# Editing an antibody Fv against ribosomal protein uL18

The target is large ribosomal subunit protein uL18 from Sulfurimonas denitrificans.

Target sequence: MKAKVLKSKIANRLKRKRRIRAKISGCASLPRVSVFRSNRYLSVQAINDATATTLTSLSSKATGHKANKEGGAALGAAFAAKLKEVGISQIVFDRNGYQYHGVIAAFGDALRENEIKF

Starting heavy chain (HC) and light chain (LC), each numbered sequentially: VH: QVQLVQSGAEVKKPGASVKVSCKASGYISIYSNAHWVRQAPGQGLEWMGYIVLYFGTTKYNEKFRGKATMTSDTSASTAYMELSSLRSDDTAVYYCARKLKGSFTAGYWGQGTTVTVSS VL: DIVMTQSPSTLSASVGDRVTITCKASQDIDYYLAWYQQKPGKAPKLLISDADTLQSGVPSRFSGSGSGTEFTLTISSLQPDDFATYFCQQLWDLPRTFGQGTKLEIK

Here is the predicted structure of the unmutated complex.
């Protein structure tokens, strides 16, 4: 990959990240999606920060996968389905300060591939 | 290297049905969507809907509800679309499309399947 | 449904020309817009995602800009390989909708 193409990809990703950070607080129509990791499982919640309520949640235990890249992808696809069931197609993705890499990236990539905007 | 290979051209009479296949070679997540797009002769592109291969869940453009039925075979990395009660205005090229990794946008496209409906 | 309107419908140009194609959305779609190139008998080819992100393998003479309701595709110095039909697509809402296309012809 040429340096220009790599810099363009990094710049585009940073532009999207800045928009998300500017909207870190979620609401009912644009909830904050936060991913939690344990030693064995991943879990995710969609949170309405205006009311301090969880709109929907899912665990990798329920999908039958471990906390790895495959489990991240499966969780992302399954959670996208749950979001669509409650009428949500756009979110604020909260990485909790961790890098968009590995399992977190697998989850986020699957959300986008499944029609969830962020 | 990802390729989408669609089934061959079909010539059908009005009232018949046709089933188009789209098989992926190379790695594409089974947890992502396969989209179907049609293009009538000399016309633009029209989104028909998608299916999630692994879950079999579908979303149709309302224009094609009842006309198109999307199914999948996850073990074969294959999406299918069946068109029923064919009419002459169903004559078109039908494309399948899959998203690039981590993208909202379709970057992998099949070669297209021409369906011709004539008496 | 979000209506995508392209202009012009047909564009005649010579090799070396700078060309601009416009796509207007019937509502705010933020940056959720893609540009495709299609040659006769071929599938669409993705050129630009997210309004301005050039896809790998696409020549740098192609660029995209815009947000909200108005978007442009620019070819800075037209090459023989660029004579094709170009489509925009919105990815903000379902159903996904395309512009009607812009046919770029040799002058």
């Amino acid at each position: 990959m040429k340096a220009k193409v790599l810099k363009s990809k990094i710049a585009n990703r940073l532009k999207r990240k800045r928009r998300i950070r500017a909207k870190i607080s979620g609401c009912a129509s644009l909830p904050r999606v936060s991913v939690f990791r344990s030693n064995r499982y991943l879990s995710v919640q969609a949170i309405n920060d205006a009311t301090a309520t969880t709109l929907t949640s899912l665990s990798s235990k329920a999908t039958g996968h471990k906390a790895n890249k495959e489990g991240g992808a499966a969780l992302g696809a399954a959670f996208a389905a749950k979001l669509k069931e409650v009428g949500i197609s756009q979110i604020v993705f909260d990485r909790n300060g961790y890098q968009y890499h590995g399992v977190i990236a697998a989850f986020g990539d699957a959300l986008r591939e499944n029609e969830i905007k962020f | 290297q990802v390729q989408l290979v669609q089934s061959g051209a079909e010539v059908k009479k009005p009232g018949a049905s046709v089933k188009v296949s789209c098989k992926a070679s190379g790695y594409i997540s089974i947890y992502s969507n396969a989209h179907w797009v049609r293009q009538a002769p000399g016309q633009g592109l029209e989104w028909m809907g998608y299916i999630v291969l692994y879950f079999g869940t579908t979303k149709y453009n309302e224009k094609f509800r009842g006309k198109a039925t999307m199914t999948s075979d996850t073990s074969a990395s294959t999406a299918y679309m069946e068109l029923s009660s064919l009419r002459s205005d169903d004559t078109a090229v039908y494309y399948c499309a899959r998203k690039l990794k981590g993208s909202f946008t379709a970057g992998y496209w099949g070669q297209g399947t021409t369906v011709t409906v004539s008496s | 449904d979000i209506v995508m309107t392209q202009s012009p419908s047909t564009l005649s140009a010579s090799v070396g020309d700078r060309v601009t194609i416009t796509c207007k959305a019937s509502q705010d779609i933020d940056y959720y817009l893609a540009w495709y190139q299609q040659k006769p008998g071929k599938a669409p080819k993705l050129l630009i995602s997210d309004a301005d992100t050039l896809q790998s393998g696409v020549p740098s003479r192609f660029s995209g800009s815009g947000s909200g309701t108005e978007f442009t595709l620019t070819i800075s110095s037209l090459q023989p390989d660029d004579f094709a039909t170009y489509f925009c697509q919105q990815l903000w809402d379902l159903p996904r909708t395309f512009g009607q296309g812009t046919k770029l012809e040799i002058k």

All structures and outcomes here come from computed predictions of the interface, not from binding measurements.

## Trial 1: HC K99P + LC L94A + LC R96K

HC K99 and LC R96 form salt bridges with target E115, and HC K99 also touches target E113. LC L94 has no stable contact. The variant ranks level with the starting design, which remains the baseline. HC P99 keeps only the E113 contact, while LC K96 still pairs with E115, suggesting that the bridge from HC 99 is dispensable here.

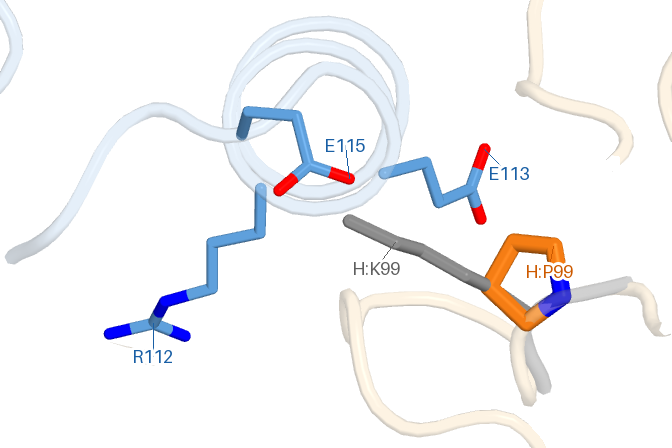
HC K99P near target R112, E113 and E115, with the old side chain gray, the new one orange and target residues blue. Only one of the repeated predictions is pictured each time, with dashes for its possible hydrogen bonds; the text follows the consensus of the predictions, so the two can differ.

## Trial 2: HC N33L + HC F104R + LC W92Y

HC N33 hydrogen-bonds to target E115, HC F104 lies against target R112, E115, I116 and K117, and LC W92 meets target Q90 and K117. The combination is predicted to be neutral and is not kept. HC L33 trades its hydrogen bond for packing along target E113 to E115, HC R104 retains R112 and K117, and LC Y92 retains K117. Gains and losses may cancel.

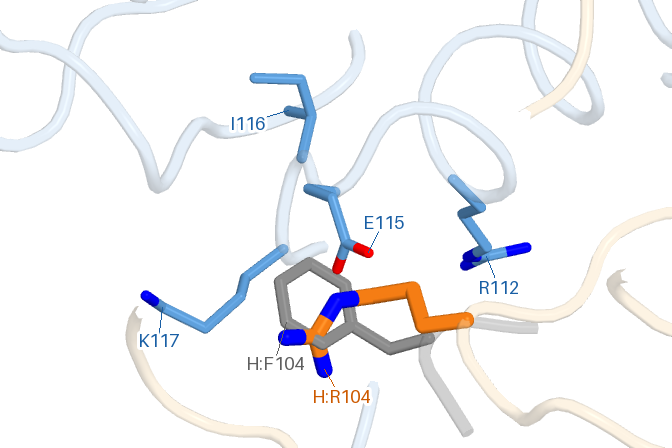
HC F104R beside target R112, E115, I116 and K117.

## Trial 3: HC K99R + HC F104R + LC W92Y

HC K99 contacts target E113 and E115, while HC F104 and LC W92 both reach target K117. The calculation strongly disfavors these edits, and the baseline stands. No reliable complex emerges, so new contacts cannot be read. Comparison with trial 2 casts suspicion on HC K99R, although the variants also differ at HC 33.

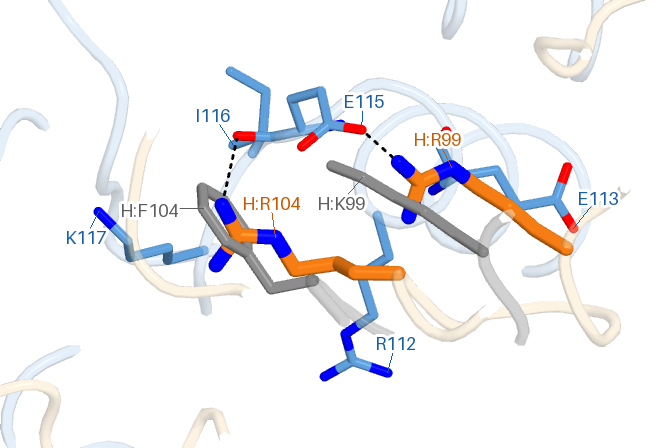
HC F104R and HC K99R with target R112, E113, E115, I116 and K117.

## Trial 4: HC Y31W + HC K99M + LC R96N

HC Y31 hydrogen-bonds to target E70 and rests on helical A73, A74 and A77. HC K99 and LC R96 pair with target E115. This variant ranks far lower and is discarded. Its placement on the target is uncertain. Removing the positive charges around E115 is a plausible cause, but the bulky tryptophan could also fit the helix poorly.

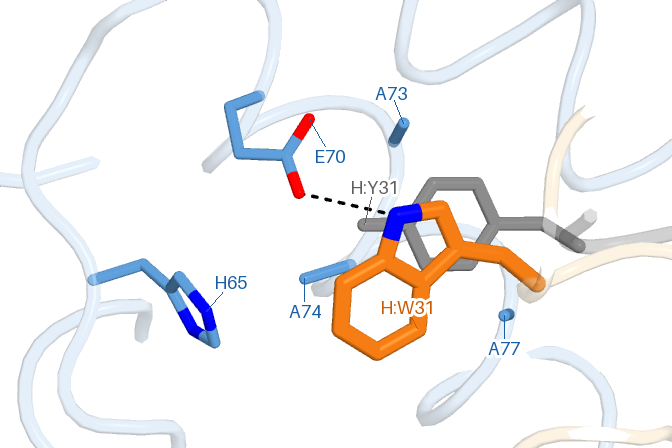
HC Y31W near target H65, E70, A73, A74 and A77.

## Trial 5: HC F104R

The ring of HC F104, in CDR-H3, contacts target R112, E115, I116 and K117. On its own, the edit is predicted to be beneficial, and it enters the baseline. HC R104 lies against R112 and K117 without adding a partner, so the contacts do not explain the gain. A positive charge may simply suit the neighborhood of acidic E113 and E115.

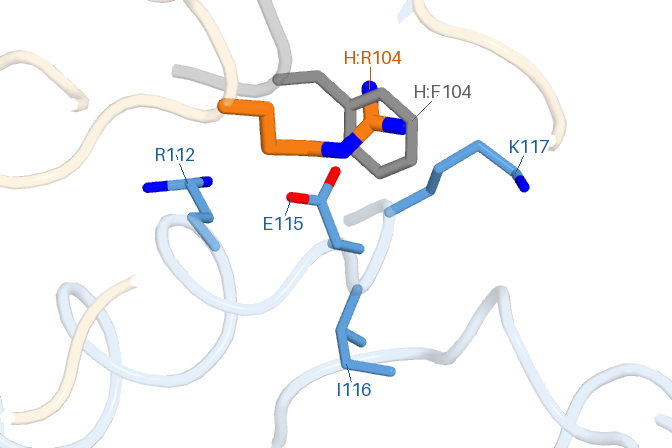
HC F104R among target R112, E115, I116 and K117.

## Trial 6: HC N33S + LC R96K

HC N33 now hydrogen-bonds to target E115 and the E113 backbone, and LC R96 forms a salt bridge with E115. The pair ranks higher, and both edits are carried forward. HC S33 keeps the backbone bond, while LC K96 keeps the bridge and also packs against E115. HC Y54 and HC F55 gain contact with target H65 and A74, respectively. Smaller side chains may let the loops settle better, though neither edit is isolated.

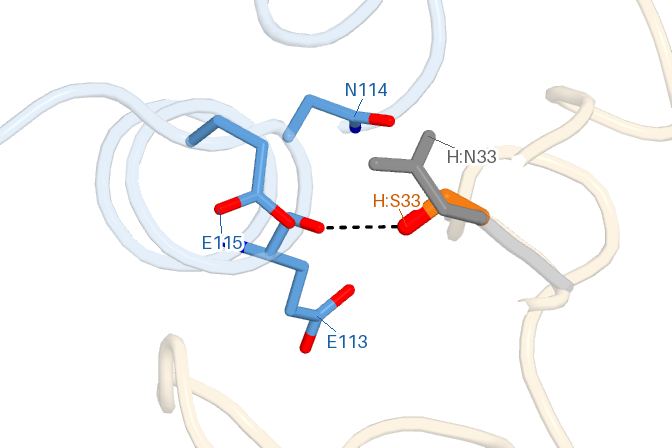
HC N33S beside target E113, N114 and E115.

## Trial 7: HC S33E + LC W92Y

HC S33 bonds to the target E113 backbone, and LC W92 holds target K117 through packing and a backbone hydrogen bond. The edits are predicted to be strongly deleterious and are dropped. The modelled complex is too uncertain to supply contacts. A glutamate near target E113 and E115 probably suffers repulsion, whereas LC W92Y was part of a neutral combination in trial 2.

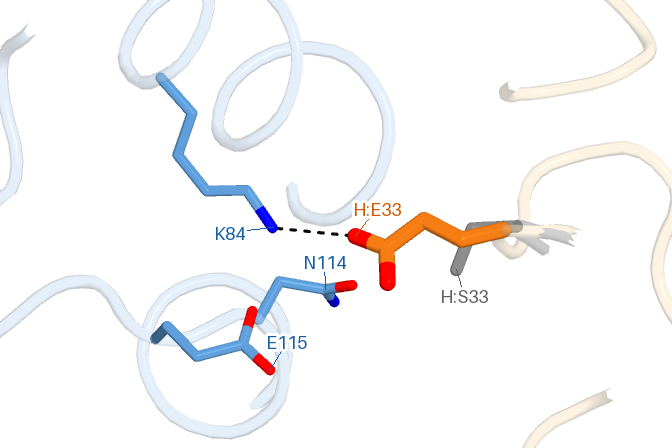
HC S33E near target K84, N114 and E115, with the old binder superimposed on the new pose.

## Trial 8: HC A34V + HC R104I + LC W92F

HC A34 has no persistent target contact. In this baseline HC R104 forms a salt bridge with target E115 and touches R112 and the like-charged K117, which LC W92 also contacts. The ranking is essentially unchanged, so the baseline stays. HC I104 preserves the R112 and K117 packing, and LC F92 keeps K117 while reaching target I20. Relief of repulsion may offset the lost bridge.

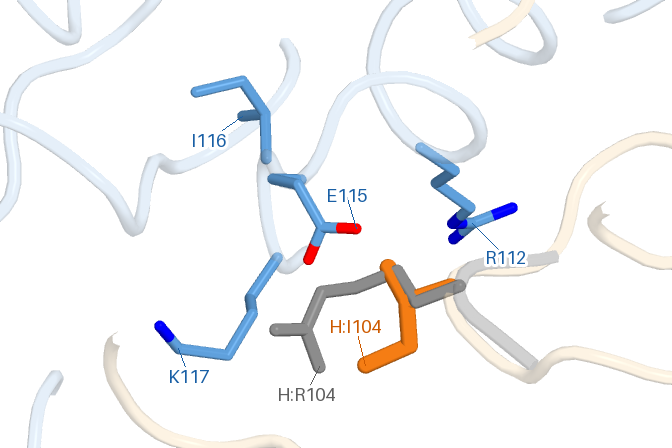
HC R104I with target R112, E115, I116 and K117.

## Trial 9: HC F55V + HC S103Y + LC T53N

HC F55, in CDR-H2, covers target A74, A77 and A78. HC S103 grazes target R112 and E113, and LC T53 has no regular partner. Ranking far below the baseline, the variant is set aside. HC V55 reaches only A78, the other edited residues gain nothing, and HC R104 loses its packing with target R112 and K117. Poorer coverage of the alanine patch is a likely contributor, though the edits are not separated.

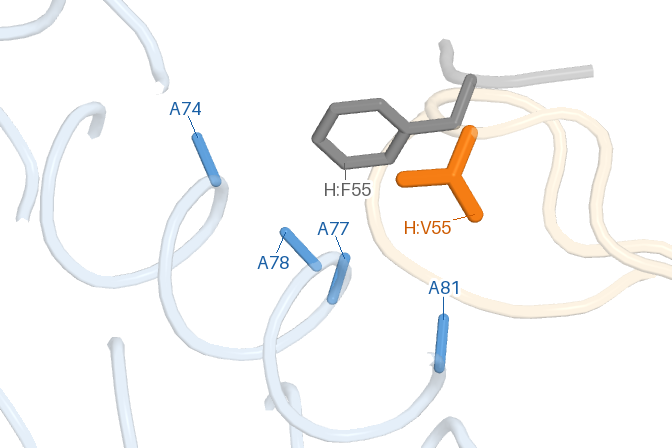
HC F55V facing target A74, A77, A78 and A81.

## Trial 10: LC Y32W

LC Y32, in CDR-L1, leans on target K117. The calculation is indifferent to this edit, and the baseline is retained. LC W32 extends to target F118 as well, while HC K99 loses a hydrogen bond to the target E113 backbone. There appears to be room for a larger ring, but little net benefit.

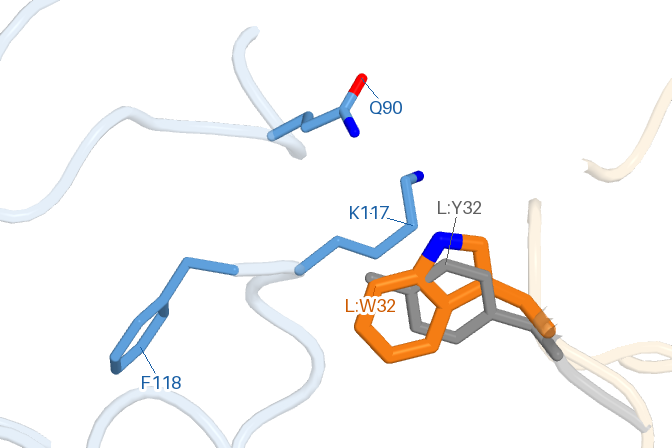
LC Y32W near target Q90, K117 and F118.

## Trial 11: HC Y31F + HC Y50Q + HC S103K

HC Y31 hydrogen-bonds to target E70, HC Y50 bonds to target K84 and touches E115, and HC S103 sits at the interface margin. The set is strongly disfavored and is not adopted. HC F31 stays on the target alanines but loses E70, HC Q50 bonds to E115 instead of K84, and HC K103 approaches target R13 and R16. HC S33 and HC H35 also lose hydrogen bonds. Both the disrupted polar network and charge repulsion could contribute.

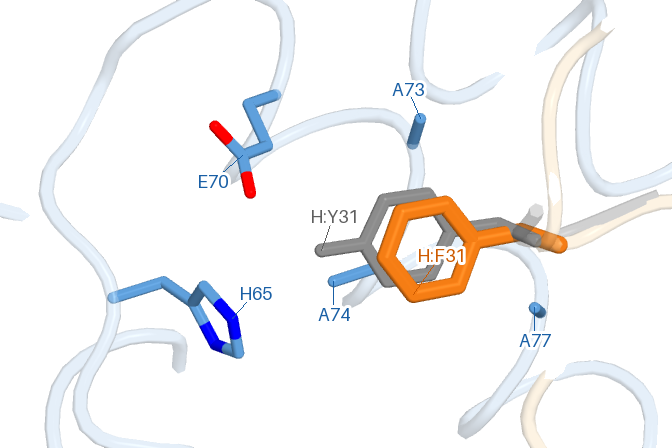
HC Y31F beside target H65, E70, A73, A74 and A77.

## Trial 12: HC K99R + LC W92Y

HC K99 touches target E113, bonds to its backbone and pairs with E115, while LC W92 engages target K117. The result ranks far lower, leaving the baseline in place. HC R99 keeps the salt bridge but loses the backbone bond, and LC Y92 reproduces the tryptophan's contacts. LC K96 no longer packs against E115. Together with trial 3, this suggests that the bulky guanidinium group fits poorly at HC 99.

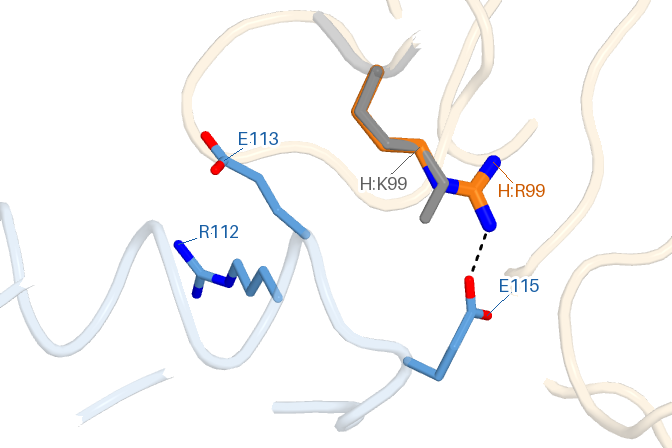
HC K99R with target R112, E113 and E115.

## Trial 13: HC T57K

HC T57, in CDR-H2, makes no lasting contact with the target. Lysine here is predicted to be deleterious, and the baseline is unchanged. HC K57 reaches target A81 and forms a salt bridge with E85, while HC F55 loses target A74. An exposed ion pair may repay little of its desolvation cost, but the contacts do not clearly explain the decline.

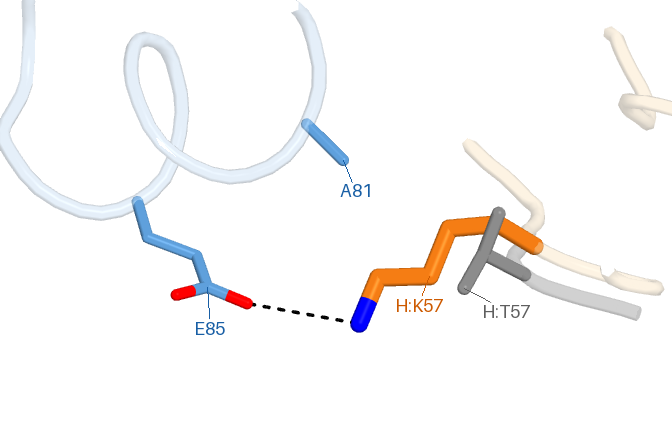
HC T57K near target A81 and E85.

## Trial 14: HC S33E + HC L53I + LC W92Y

HC S33 bonds to the target E113 backbone, HC L53 lacks a stable partner, and LC W92 contacts target K117. The calculation heavily disfavors the combination, which is discarded. No dependable binding arrangement is predicted. As in trial 7, a negative charge facing the target's glutamates is the likeliest cause.

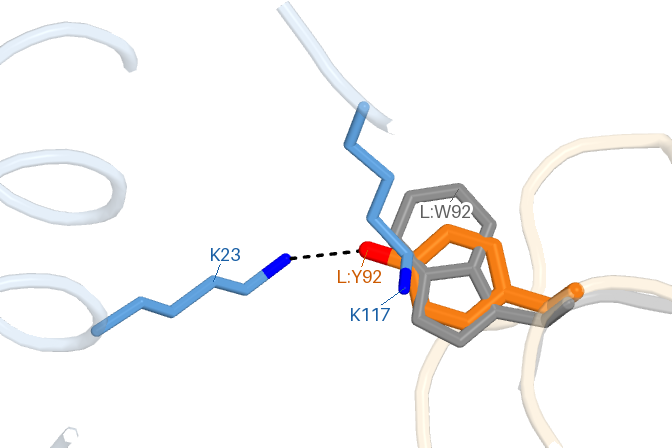
LC W92Y near target K23 and K117, with the old binder superimposed on the new pose.

## Trial 15: HC T57K + HC K99P + LC Y32W

HC T57 has no consistent contact, HC K99 engages target E113 and E115, and LC Y32 touches target K117. Together the edits are favored by the calculation, and all join the baseline. HC K57 meets target A81 and pairs with E85, HC P99 rests on E113, and LC W32 stays on K117. HC S33 gains a backbone-to-backbone hydrogen bond with E113, and HC V52 reaches target N114.

Separately, HC T57K ranks lower and LC Y32W is neutral, while HC K99P belongs to a neutral set in trial 1. The gain therefore seems to depend on context, perhaps because compact, rigid proline allows a closer fit in which the lysine becomes useful.

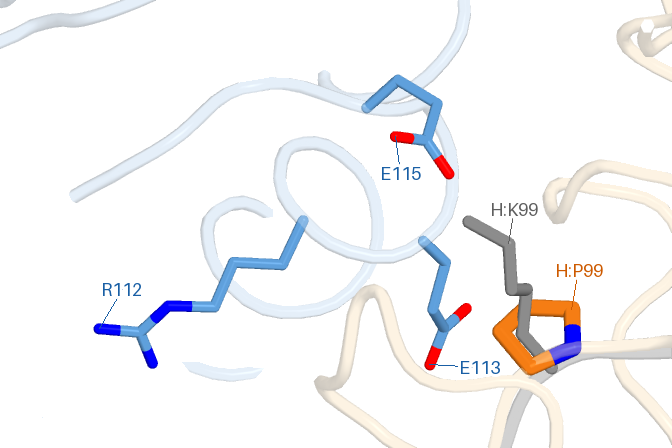
HC K99P beside target R112, E113 and E115.

## Trial 16: HC Y50R

HC Y50, in CDR-H2, lies against target E115. The edit ranks lower and is not retained. HC R50 forms a salt bridge with E115 but comes close to positively charged target K84, and HC S33 loses its bonds to the target E113 backbone. Repulsion and the disturbed backbone pairing probably outweigh the new bridge.

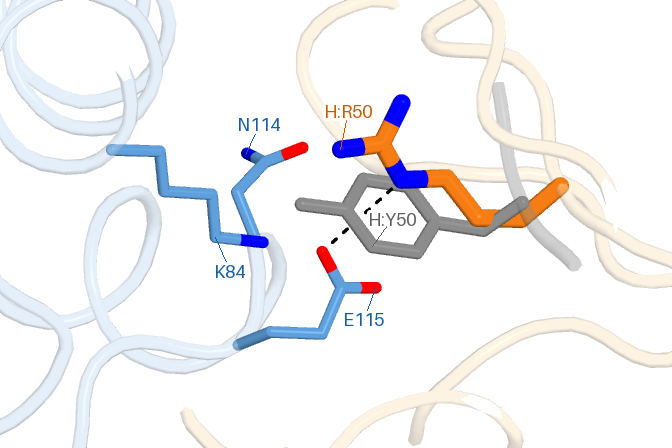
HC Y50R with target K84, N114 and E115.

## Trial 17: LC W32Y + LC W92Y

Both tryptophans touch target K117, and LC W92 adds a backbone hydrogen bond. Their replacement is predicted to be neutral, so the baseline holds. The tyrosines preserve these contacts, suggesting that either ring serves. This also supports the inference that the edits accompanying LC W92Y cause the declines in trials 3, 7, 12 and 14.

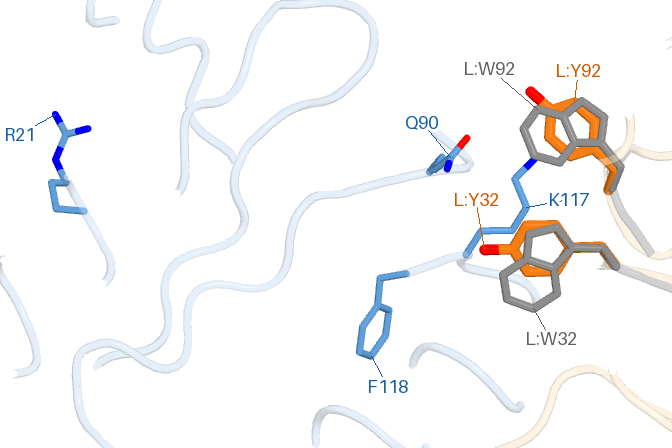
LC W32Y and LC W92Y near target R21, Q90, K117 and F118.

## HC N33S + HC T57K + HC K99P + HC F104R + LC Y32W + LC R96K

The best design is that of trial 15, which includes the edits from trials 5 and 6. It ranks far higher than the start, and its interface is predicted with confidence.

Final sequences: VH: QVQLVQSGAEVKKPGASVKVSCKASGYISIYSSAHWVRQAPGQGLEWMGYIVLYFGKTKYNEKFRGKATMTSDTSASTAYMELSSLRSDDTAVYYCARPLKGSRTAGYWGQGTTVTVSS VL: DIVMTQSPSTLSASVGDRVTITCKASQDIDYWLAWYQQKPGKAPKLLISDADTLQSGVPSRFSGSGSGTEFTLTISSLQPDDFATYFCQQLWDLPKTFGQGTKLEIK

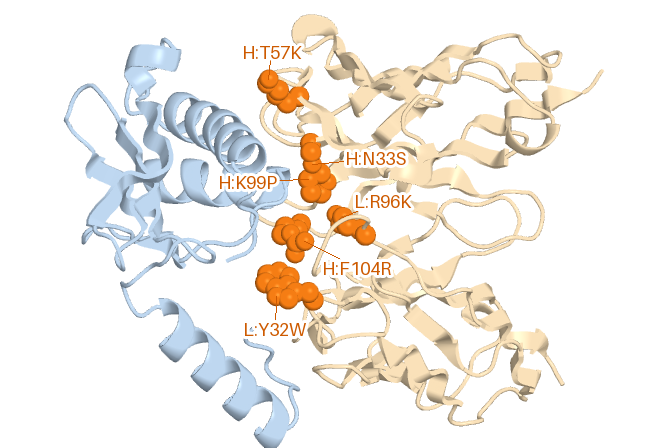
The final complex, with the target pale blue, the binder pale orange and side chains that differ from the start as orange spheres.

## What the predictions favor

The modelled interface centers on target E113 to E115. The predictions favor surrounding E115 with positive charges at LC K96 and HC R104, a hydrogen bond from HC H35 and a neutral ring at HC Y50, although isoleucine at HC 104 is tolerated in combination. Compact HC S33 and HC P99 sit against target E113, where HC G102 adds a backbone bond, and HC K101 pairs with target D109.

Aromatic residues are favored on either side. HC Y31 and HC F55 cover the target's alanine-rich helix, with the tyrosine also bonding to E70. LC 32 and LC 92 meet target K117 and accept either tryptophan or tyrosine. HC K57, opposite target E85, is favored only alongside HC P99 and LC W32.

The calculation disfavors arginine at HC 50. Combined edits also argue against glutamate at HC 33, arginine at HC 99, lysine at HC 103, shrinking HC F55, replacing HC Y31 and stripping the positive charges from around target E115.